Substitutions in a minibinder against ribosomal protein eS6

Exposed β-strands edged by proline-bearing loops pose a mixed chemical problem: a binder must cover small nonpolar patches while satisfying the hydroxyls, charges and backbone groups between them. Such was the site on small ribosomal subunit protein eS6 from Pyrobaculum calidifontis. Every structure here was predicted, and binding was inferred from those models, never measured.

Target sequence: MPTFKLVLSDPLSGKARQFEIKDPLAQRFVGLRIGEEIDGTVLKELIELPKGVKIRITGGSGVEGAPMHPGVPGPVKRYILADGPPGYRPRKRGMRKKKLVRGDTITDSIVQINAVLVYPEGYSGPPAIPLGAKELEKLKGGKTEEAAASQ

Starting 83-residue minibinder: GGEEIEWDVPVEELDNLSKEELLEALRKQAKYPNPDLGFYALSYAVEKGKITKEEFEEIMDLMPDKNYSYYSQKAREYLKENQ

The predicted pose of the binder on its target:
């Protein structure tokens, strides 16, 4: 039975959290592809998410360290010819290198799943993974200095 | 929240940054181990016309070698279709 490390990132706060995903929840992730969205309520036992928030699978890596590639369909492991970032930084212009990747589909051999929170259109509430007090104060000071001065 | 800070500026604040501030934030995020928020912000910046194709490629050159993401592919496809 698979166990995944889910790295869940929140674009509203700029923060991420890690969760250990075990059965039976882990089975909900097997077969999902990069780009797919699932309802945030699947994580209700781990984190409270606002109504309507979804989770988009963005990537992952296997036990051997090979990254999942969004352009390679299926639950496969194969070499691709990489010609630039991400995945390869050529030393000379035009160089290519065979890189081992996994396809876009989560399998039992994946150990890390990357995902990003997707908020419903028009969402105006707080981020699900909040800023800390210091970070919030820094952002307000830098972004609202003019407003604070007028008060 | 999240123990390691992957991104200093929330995406909704990106509209308030000057172009130079935006590029610096994107460069900073590109260097960290979990680049997904950087890829998200980069895709947002590309789709809103905030950065050029040349600037996008510069940021991508900073990324760790082993990271692929839905958002980096989305941004690259957008640029092919719109530039």
């Amino acid at each position: 039975m698979p166990t995944f490390k889910l790295v869940l990132s929140d674009p509203l706060s700029g923060k991420a959290r890690q969760f250990e995903i075990k059965d039976p929840l882990a089975q909900r992730f097997v077969g999902l592809r990069i780009g797919e969205e699932i309802d945030g309520t699947v994580l209700k036992e781990l984190i409270e998410l606002p109504k309507g928030v979804k989770i988009r699978i963005t990537g992952g890596s296997g036990v051997e360290g090979a990254p999942m590639h969004p352009g390679v369909p299926g639950p496969v492991k194969r070499y691709i010819l990489a010609d630039g970032p991400p995945g390869y930084r050529p030393r000379k212009r035009g160089m290519r290198k065979k890189k081992l990747v996994r396809g876009d589909t989560i399998t039992d051999s994946i150990v890390q799943i990357n995902a990003v929170l997707v908020y419903p259109e028009g969402y105006s509430g707080p981020p699900a993974i909040p800023l800390g007090a210091k970070e919030l104060e820094k952002l307000k000071g830098g972004k609202t200095e003019e407003a604070a001065a007028s008060q | 929240g999240g123990e390691e800070i992957e991104w200093d500026v929330p995406v909704e604040e990106l509209d308030n940054l000057s172009k130079e501030e935006l590029l610096e934030a994107l460069r900073k995020q590109a260097k960290y181990p979990n680049p997904d928020l950087g890829f998200y912000a980069l895709s947002y910046a590309v789709e809103k016309g905030k950065i050029t194709k040349e600037e996008f490629e510069e940021i991508m050159d900073l990324m760790p070698d082993k990271n692929y993401s839905y958002y980096s592919q989305k941004a690259r496809e957008y640029l092919k279709e719109n530039q």

Each mutant was made from the working design, the best so far, and compared with it. All substitutions were in the binder.

1. The first mutant combined p.Asp8His, in the N-terminal loop, with p.Glu12Lys, in helix 1. Neither acid had touched the target steadily. Computed binding went up, and this became the working design. His8 lay against target Gly14 with a backbone hydrogen bond, and Lys12 met target Leu12. Either contact could have helped.

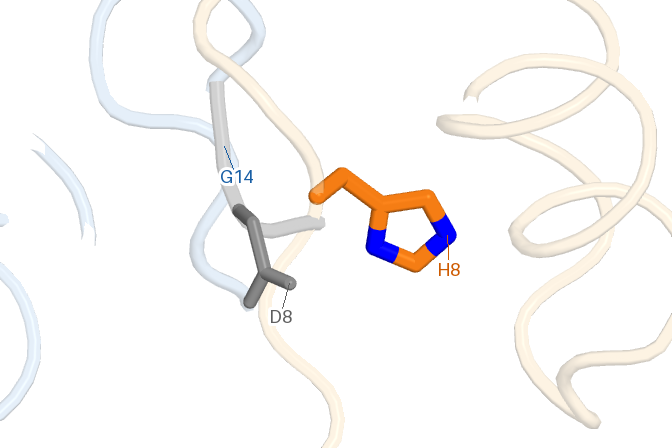
p.Asp8His beside target Gly14, with the old side chain gray, the new one orange and the target's residues blue. Dashes in these pictures mark polar contacts in a single prediction; the discussion ignores those that don't recur across predictions.

2. In helix 1, p.Val11Phe enlarged a residue that touched and backbone-bonded to target Pro11; in helix 3, p.Phe39Met replaced a ring grazing target Pro86. The pair was predicted to diminish binding and was dropped. Phe11 kept valine's contacts and Met39 had no steady partner, so the contacts offered little explanation.

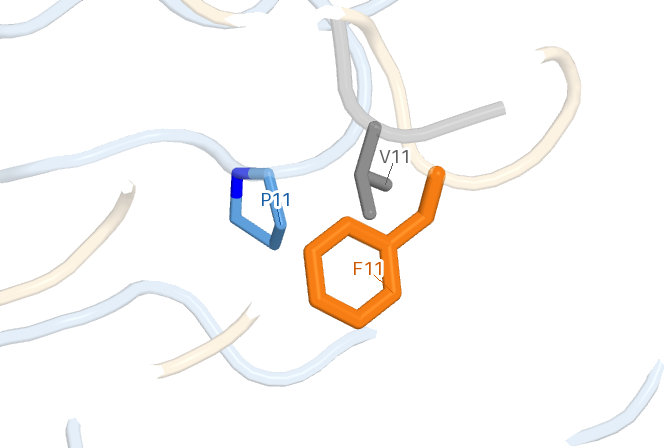
p.Val11Phe with target Pro11.

3. Loop substitution p.Asp65Thr came with p.Arg76Leu in helix 5. Asp65 had touched target Tyr88 and hydrogen-bonded to the target backbone at Arg89, as Arg76 had at Pro85. Computed binding held about level, and the working design stayed. Thr65 lay along target Gly87 to Arg89 and bonded through its backbone to target Lys99, while Leu76 only brushed target Pro86. Arginine's bond seemed dispensable, or was compensated.

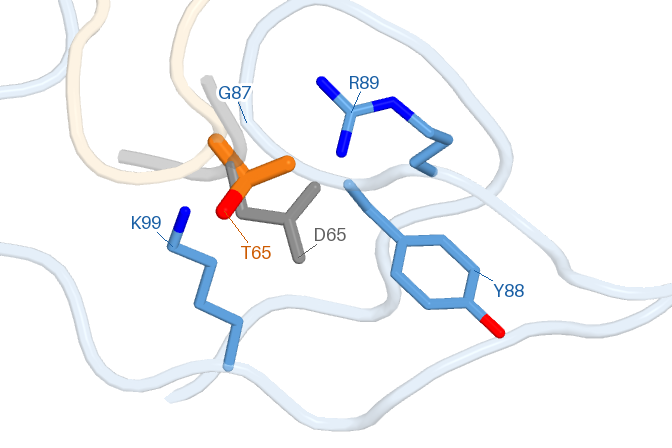
p.Asp65Thr with target Gly87, Tyr88, Arg89 and Lys99.

4. Helix 5 received p.Tyr71Asn and p.Arg76Met. Tyr71 had covered target Arg56, Thr58 and Val116, and Arg76 had bonded to target Pro85. By the model, this mutant was far less likely to bind, and it was discarded. It could not be placed reliably on the target. Since leucine had been tolerated at 76, losing the tyrosine was the likelier cause.

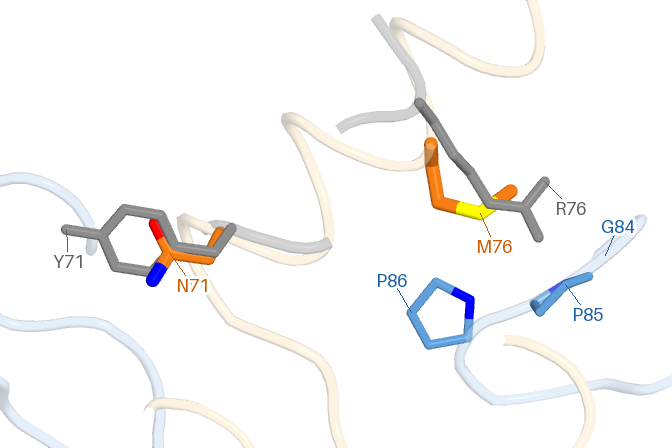
p.Arg76Met and p.Tyr71Asn with target Gly84, Pro85 and Pro86, the old binder laid onto the new pose.

5. Next, p.Phe39Ala trimmed the ring grazing target Pro86, and p.Ser69Asn changed a loop residue skimming target Thr58 and Pro70. Together they were predicted to boost binding, and both were kept. Ala39 made no steady contact and Asn69 hardly reached Thr58, but binder Pro35 settled onto target Val7 and Asn114, suggesting an indirect benefit.

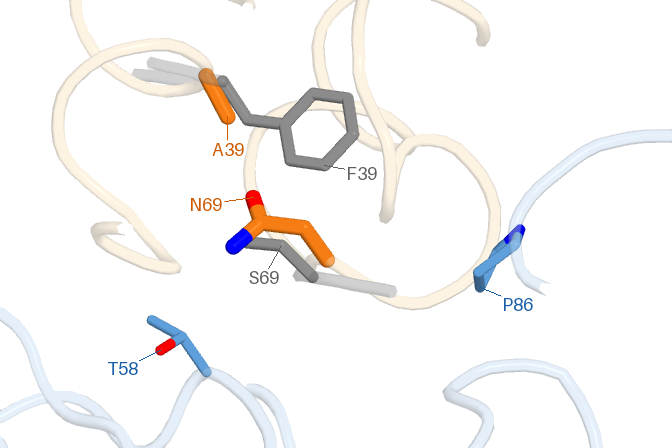
p.Ser69Asn and p.Phe39Ala with target Thr58 and Pro86.

6. The substitutions p.Lys12Ile and p.Asn67Leu made two polar residues aliphatic. Lys12 had touched target Leu12 and bonded to the target backbone at Tyr123, as loop residue Asn67 had at Pro85. Computed binding fell, and neither was retained. Ile12 and Leu67 merely brushed target Leu12 and Pro86, respectively, probably too little to repay the lost hydrogen bonds.

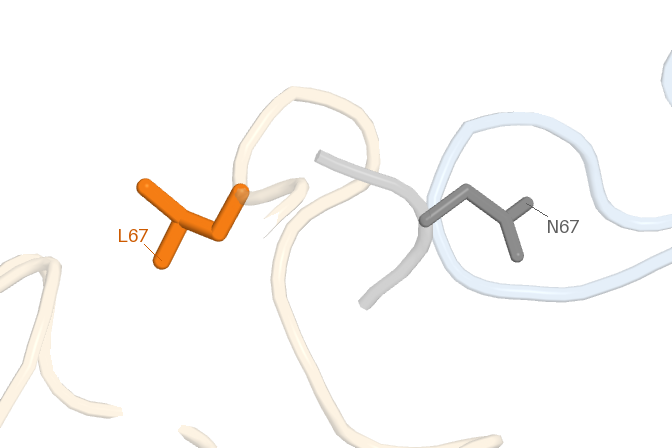
p.Asn67Leu, the old binder laid onto the new pose, with no target residue near enough to draw.

7. Here p.Asn67Leu, again replacing the partner of target Pro85, accompanied p.Pro64Met, at a loop proline lightly touching target Pro85, Pro86 and Arg89. Computed binding dropped sharply, and the mutant was set aside. Met64 reached target Gly87 and Tyr88, but binder Pro35 lost its packing. Loosening the loop may have compounded the loss of asparagine's bond.

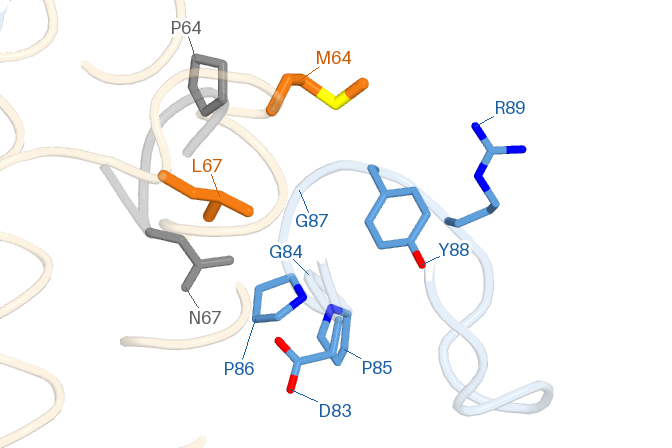
p.Pro64Met and p.Asn67Leu with target Asp83 through Arg89.

8. The reversion p.His8Asp was paired with p.Lys12Gly, replacing residues that rested on target Gly14 and Leu12. The model made binding far less likely, so the working design stood. Asp8 backbone-bonded to Gly14, but Gly12 lost both the Leu12 contact and the bond to target Tyr123. Glycine may also have destabilized helix 1.

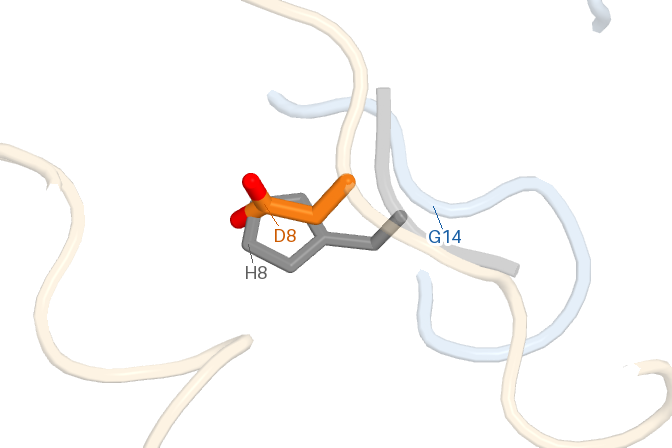
p.His8Asp with target Gly14.

9. Two acids entered with p.Trp7Asp and p.Lys80Glu. Loop residue Trp7 had lain against target Glu135, Lys138 and Leu139; Lys80, in helix 5, had no steady partner. Computed binding rose slightly, and both were carried forward. Neither acid held a contact, but the pose shifted and binder Asp65 formed a salt bridge with target Lys99, possibly explaining the small gain.

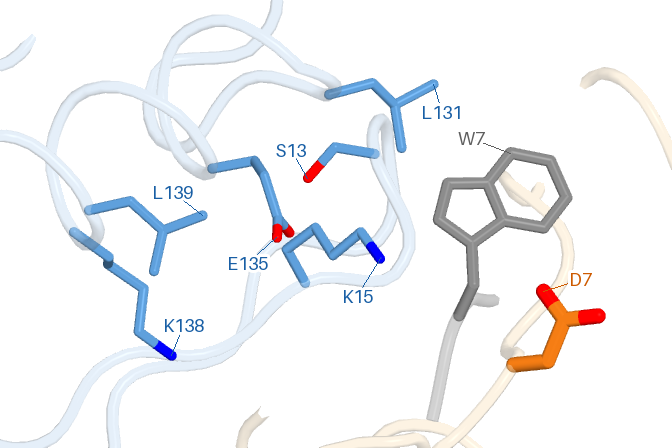
p.Trp7Asp with target Ser13, Lys15, Leu131, Glu135, Lys138 and Leu139.

10. With p.Asn34Trp and p.Arg76Val, the mutant replaced a loop residue hydrogen-bonded to target Ser9 and an arginine by now just grazing target Pro85. It was less likely to bind, by the model, and was dropped. Trp34 spread over target Val7, Ala16 and Gln18, and Val76 had no steady partner. The ring apparently did not repay the lost Ser9 bond and binder Pro35's lost packing.

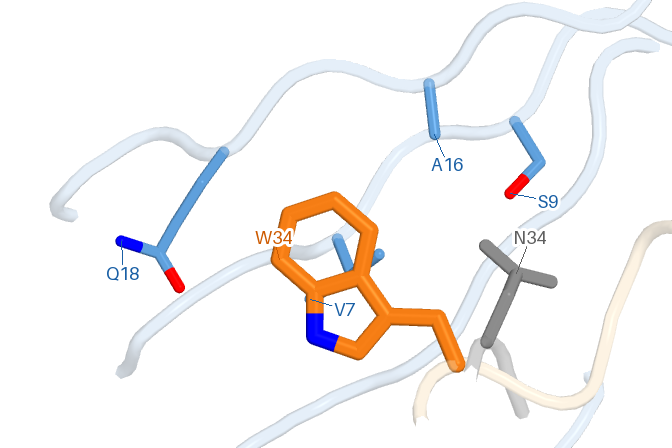
p.Asn34Trp with target Val7, Ser9, Ala16 and Gln18.

11. The same neighbors of target Ser9 and Pro85 then underwent p.Asn34Thr and p.Arg76Trp. Computed binding went down, and neither was kept. Trp76 rested on target Pro85 and Pro86, but Thr34 scarcely reached target Val7 and Ser9. Both large and small replacements had lost the Ser9 bond, suggesting that asparagine's geometry mattered.

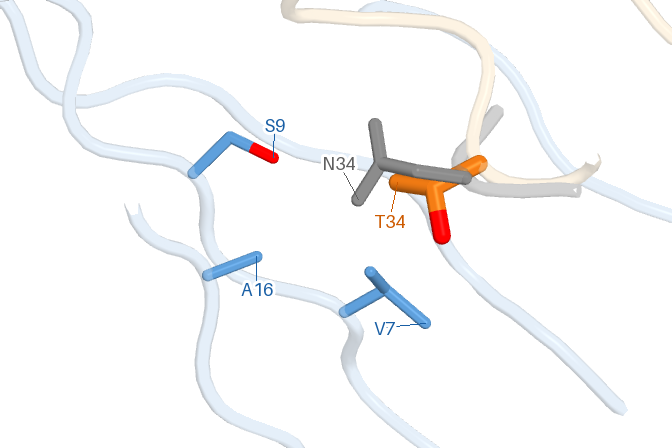
p.Asn34Thr with target Val7, Ser9 and Ala16.

12. A loop residue skimming target Pro67 underwent p.Lys66Ile, while p.Gln73Asn shortened a helix 5 residue that touched target Pro70 and bonded to the target's Gly71 backbone. These were predicted to diminish binding and were discarded. Ile66 met target Gly60. Asn73 kept Pro70 but lost the bond, plausibly for want of one methylene.

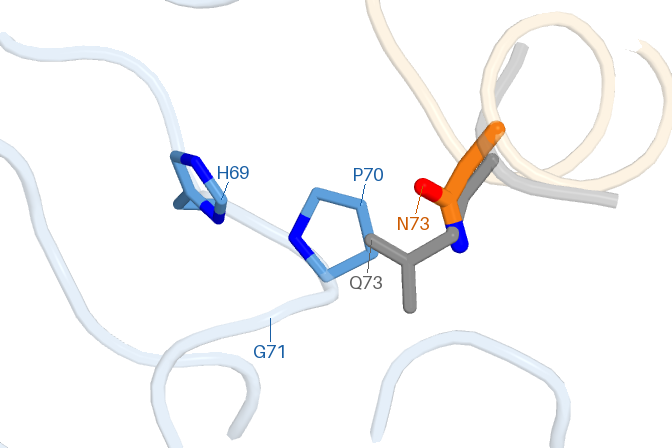
p.Gln73Asn with target His69, Pro70 and Gly71.

13. The loop substitutions p.Pro35Thr and p.Asn69Asp replaced the proline seated on target Val7 and Asn114 and the amide against target Thr58. Computed binding fell steeply, leaving the working design unchanged. The pose shifted, Thr35 moved to target Ala16, Asp69 made only glancing contacts, and binder Asn34 lost its bond to target Ser9. Lost rigidity or the new charge could have been responsible.

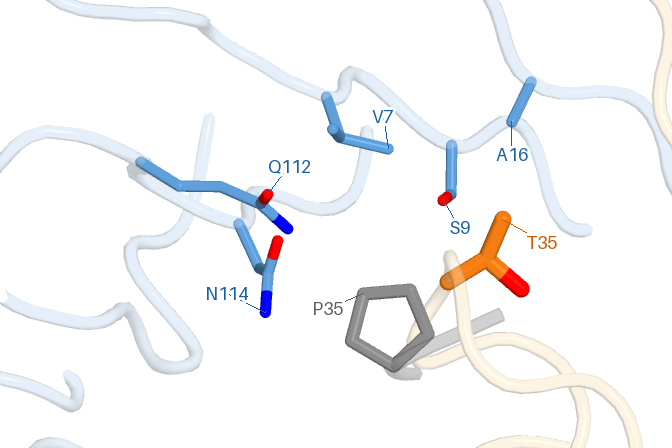
p.Pro35Thr with target Val7, Ser9, Ala16, Gln112 and Asn114.

14. Opposite target Pro11, p.Val11Phe returned, now with p.Glu80Lys at a position lacking steady contacts. The model found binding less likely, and both were dropped. Phe11 kept the Pro11 contacts and Lys80 stayed free, but binder Pro35 and Asp36 lost packing. Both Phe11 mutants had fared poorly, hinting that bulk was unwelcome, though neither isolated it.

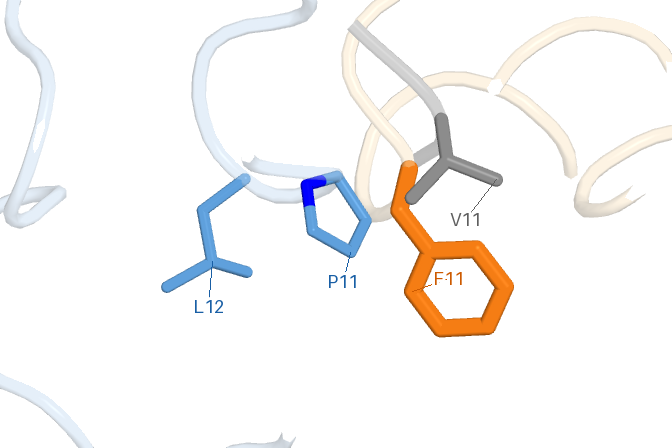
p.Val11Phe with target Pro11 and Leu12.

15. Two starting charges were restored by p.Lys12Glu, against target Leu12, and p.Glu80Lys, off the interface. The pair was predicted to diminish binding and was not kept. Glu12 still touched Leu12 and Lys80 stayed free, but the pose shifted, breaking binder Asp65's salt bridge and binder Tyr70's backbone bond to target Thr58. Charge may have influenced how the binder sat.

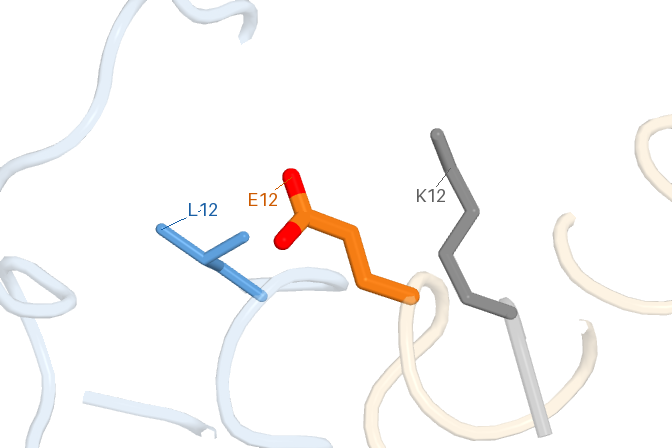
p.Lys12Glu with target Leu12.

16. Around the start of helix 5 came p.Tyr68Glu and p.Tyr70Gln. Tyr68 had covered target His69 and Pro70, and Tyr70 target Ile34, Gly35, Arg56 and Thr58. Binding became far less likely, by the model, and the mutant was discarded. No trustworthy pose emerged. Flexible polar chains presumably could not replace the rings' broad packing, although their separate contributions remained unresolved.

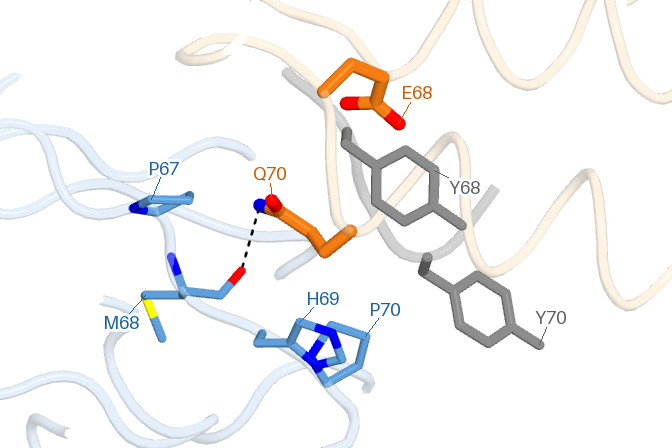
p.Tyr70Gln and p.Tyr68Glu with target Pro67 through Pro70, the old binder laid onto the new pose.

17. The substitution p.Met63Ser changed a loop residue without steady contacts, and p.Asn69Ser reverted the one against target Thr58. Computed binding scarcely moved, and the working design stayed. Ser63 remained free and Ser69 only brushed Thr58, suggesting that asparagine at 69 was not essential.

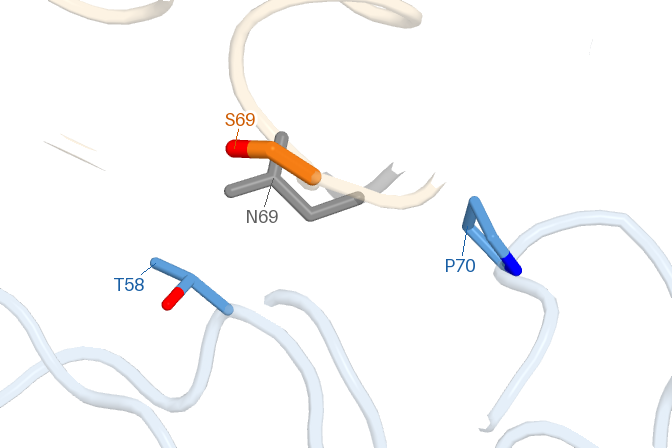
p.Asn69Ser with target Thr58 and Pro70.

The best design overall was mutant 9, carrying p.Trp7Asp, p.Asp8His, p.Glu12Lys, p.Phe39Ala, p.Ser69Asn and p.Lys80Glu. By the model, it was far more likely to bind than the start, and its interface was predicted with confidence.

Final sequence: GGEEIEDHVPVKELDNLSKEELLEALRKQAKYPNPDLGAYALSYAVEKGKITKEEFEEIMDLMPDKNYNYYSQKAREYLEENQ

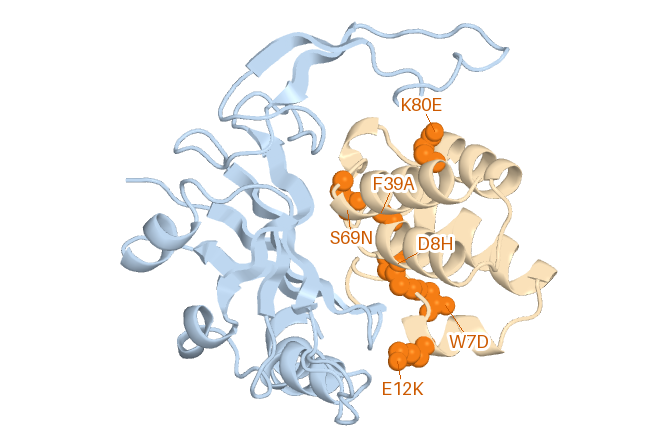
The final complex, target pale blue and binder pale orange, with side chains differing from the start as orange spheres.

The predictions favored an aromatic center: binder Tyr70 and Tyr71 across the target strands around Arg56, Thr58 and Val116, and binder Tyr68 on target His69 and Pro70. Nearby, they favored amides of suitable reach, binder Asn34 for target Ser9 and binder Gln73 for target Gly71, and a rigid Pro35 against target Val7 and Asn114. Binder Asp36, Leu37 and Tyr40 also lined the interface but were never varied.

Along target Pro11 to Gly14, the preferred binder residues were His8, a compact Val11 and a long, positive Lys12. The predictions discouraged trading the tyrosines for smaller polar residues, replacing Pro35 or Pro64, and exchanging hydrogen-bonding residues such as Asn34 and Asn67 for hydrophobic ones. Because substitutions always came in pairs, each single-position preference remained an inference.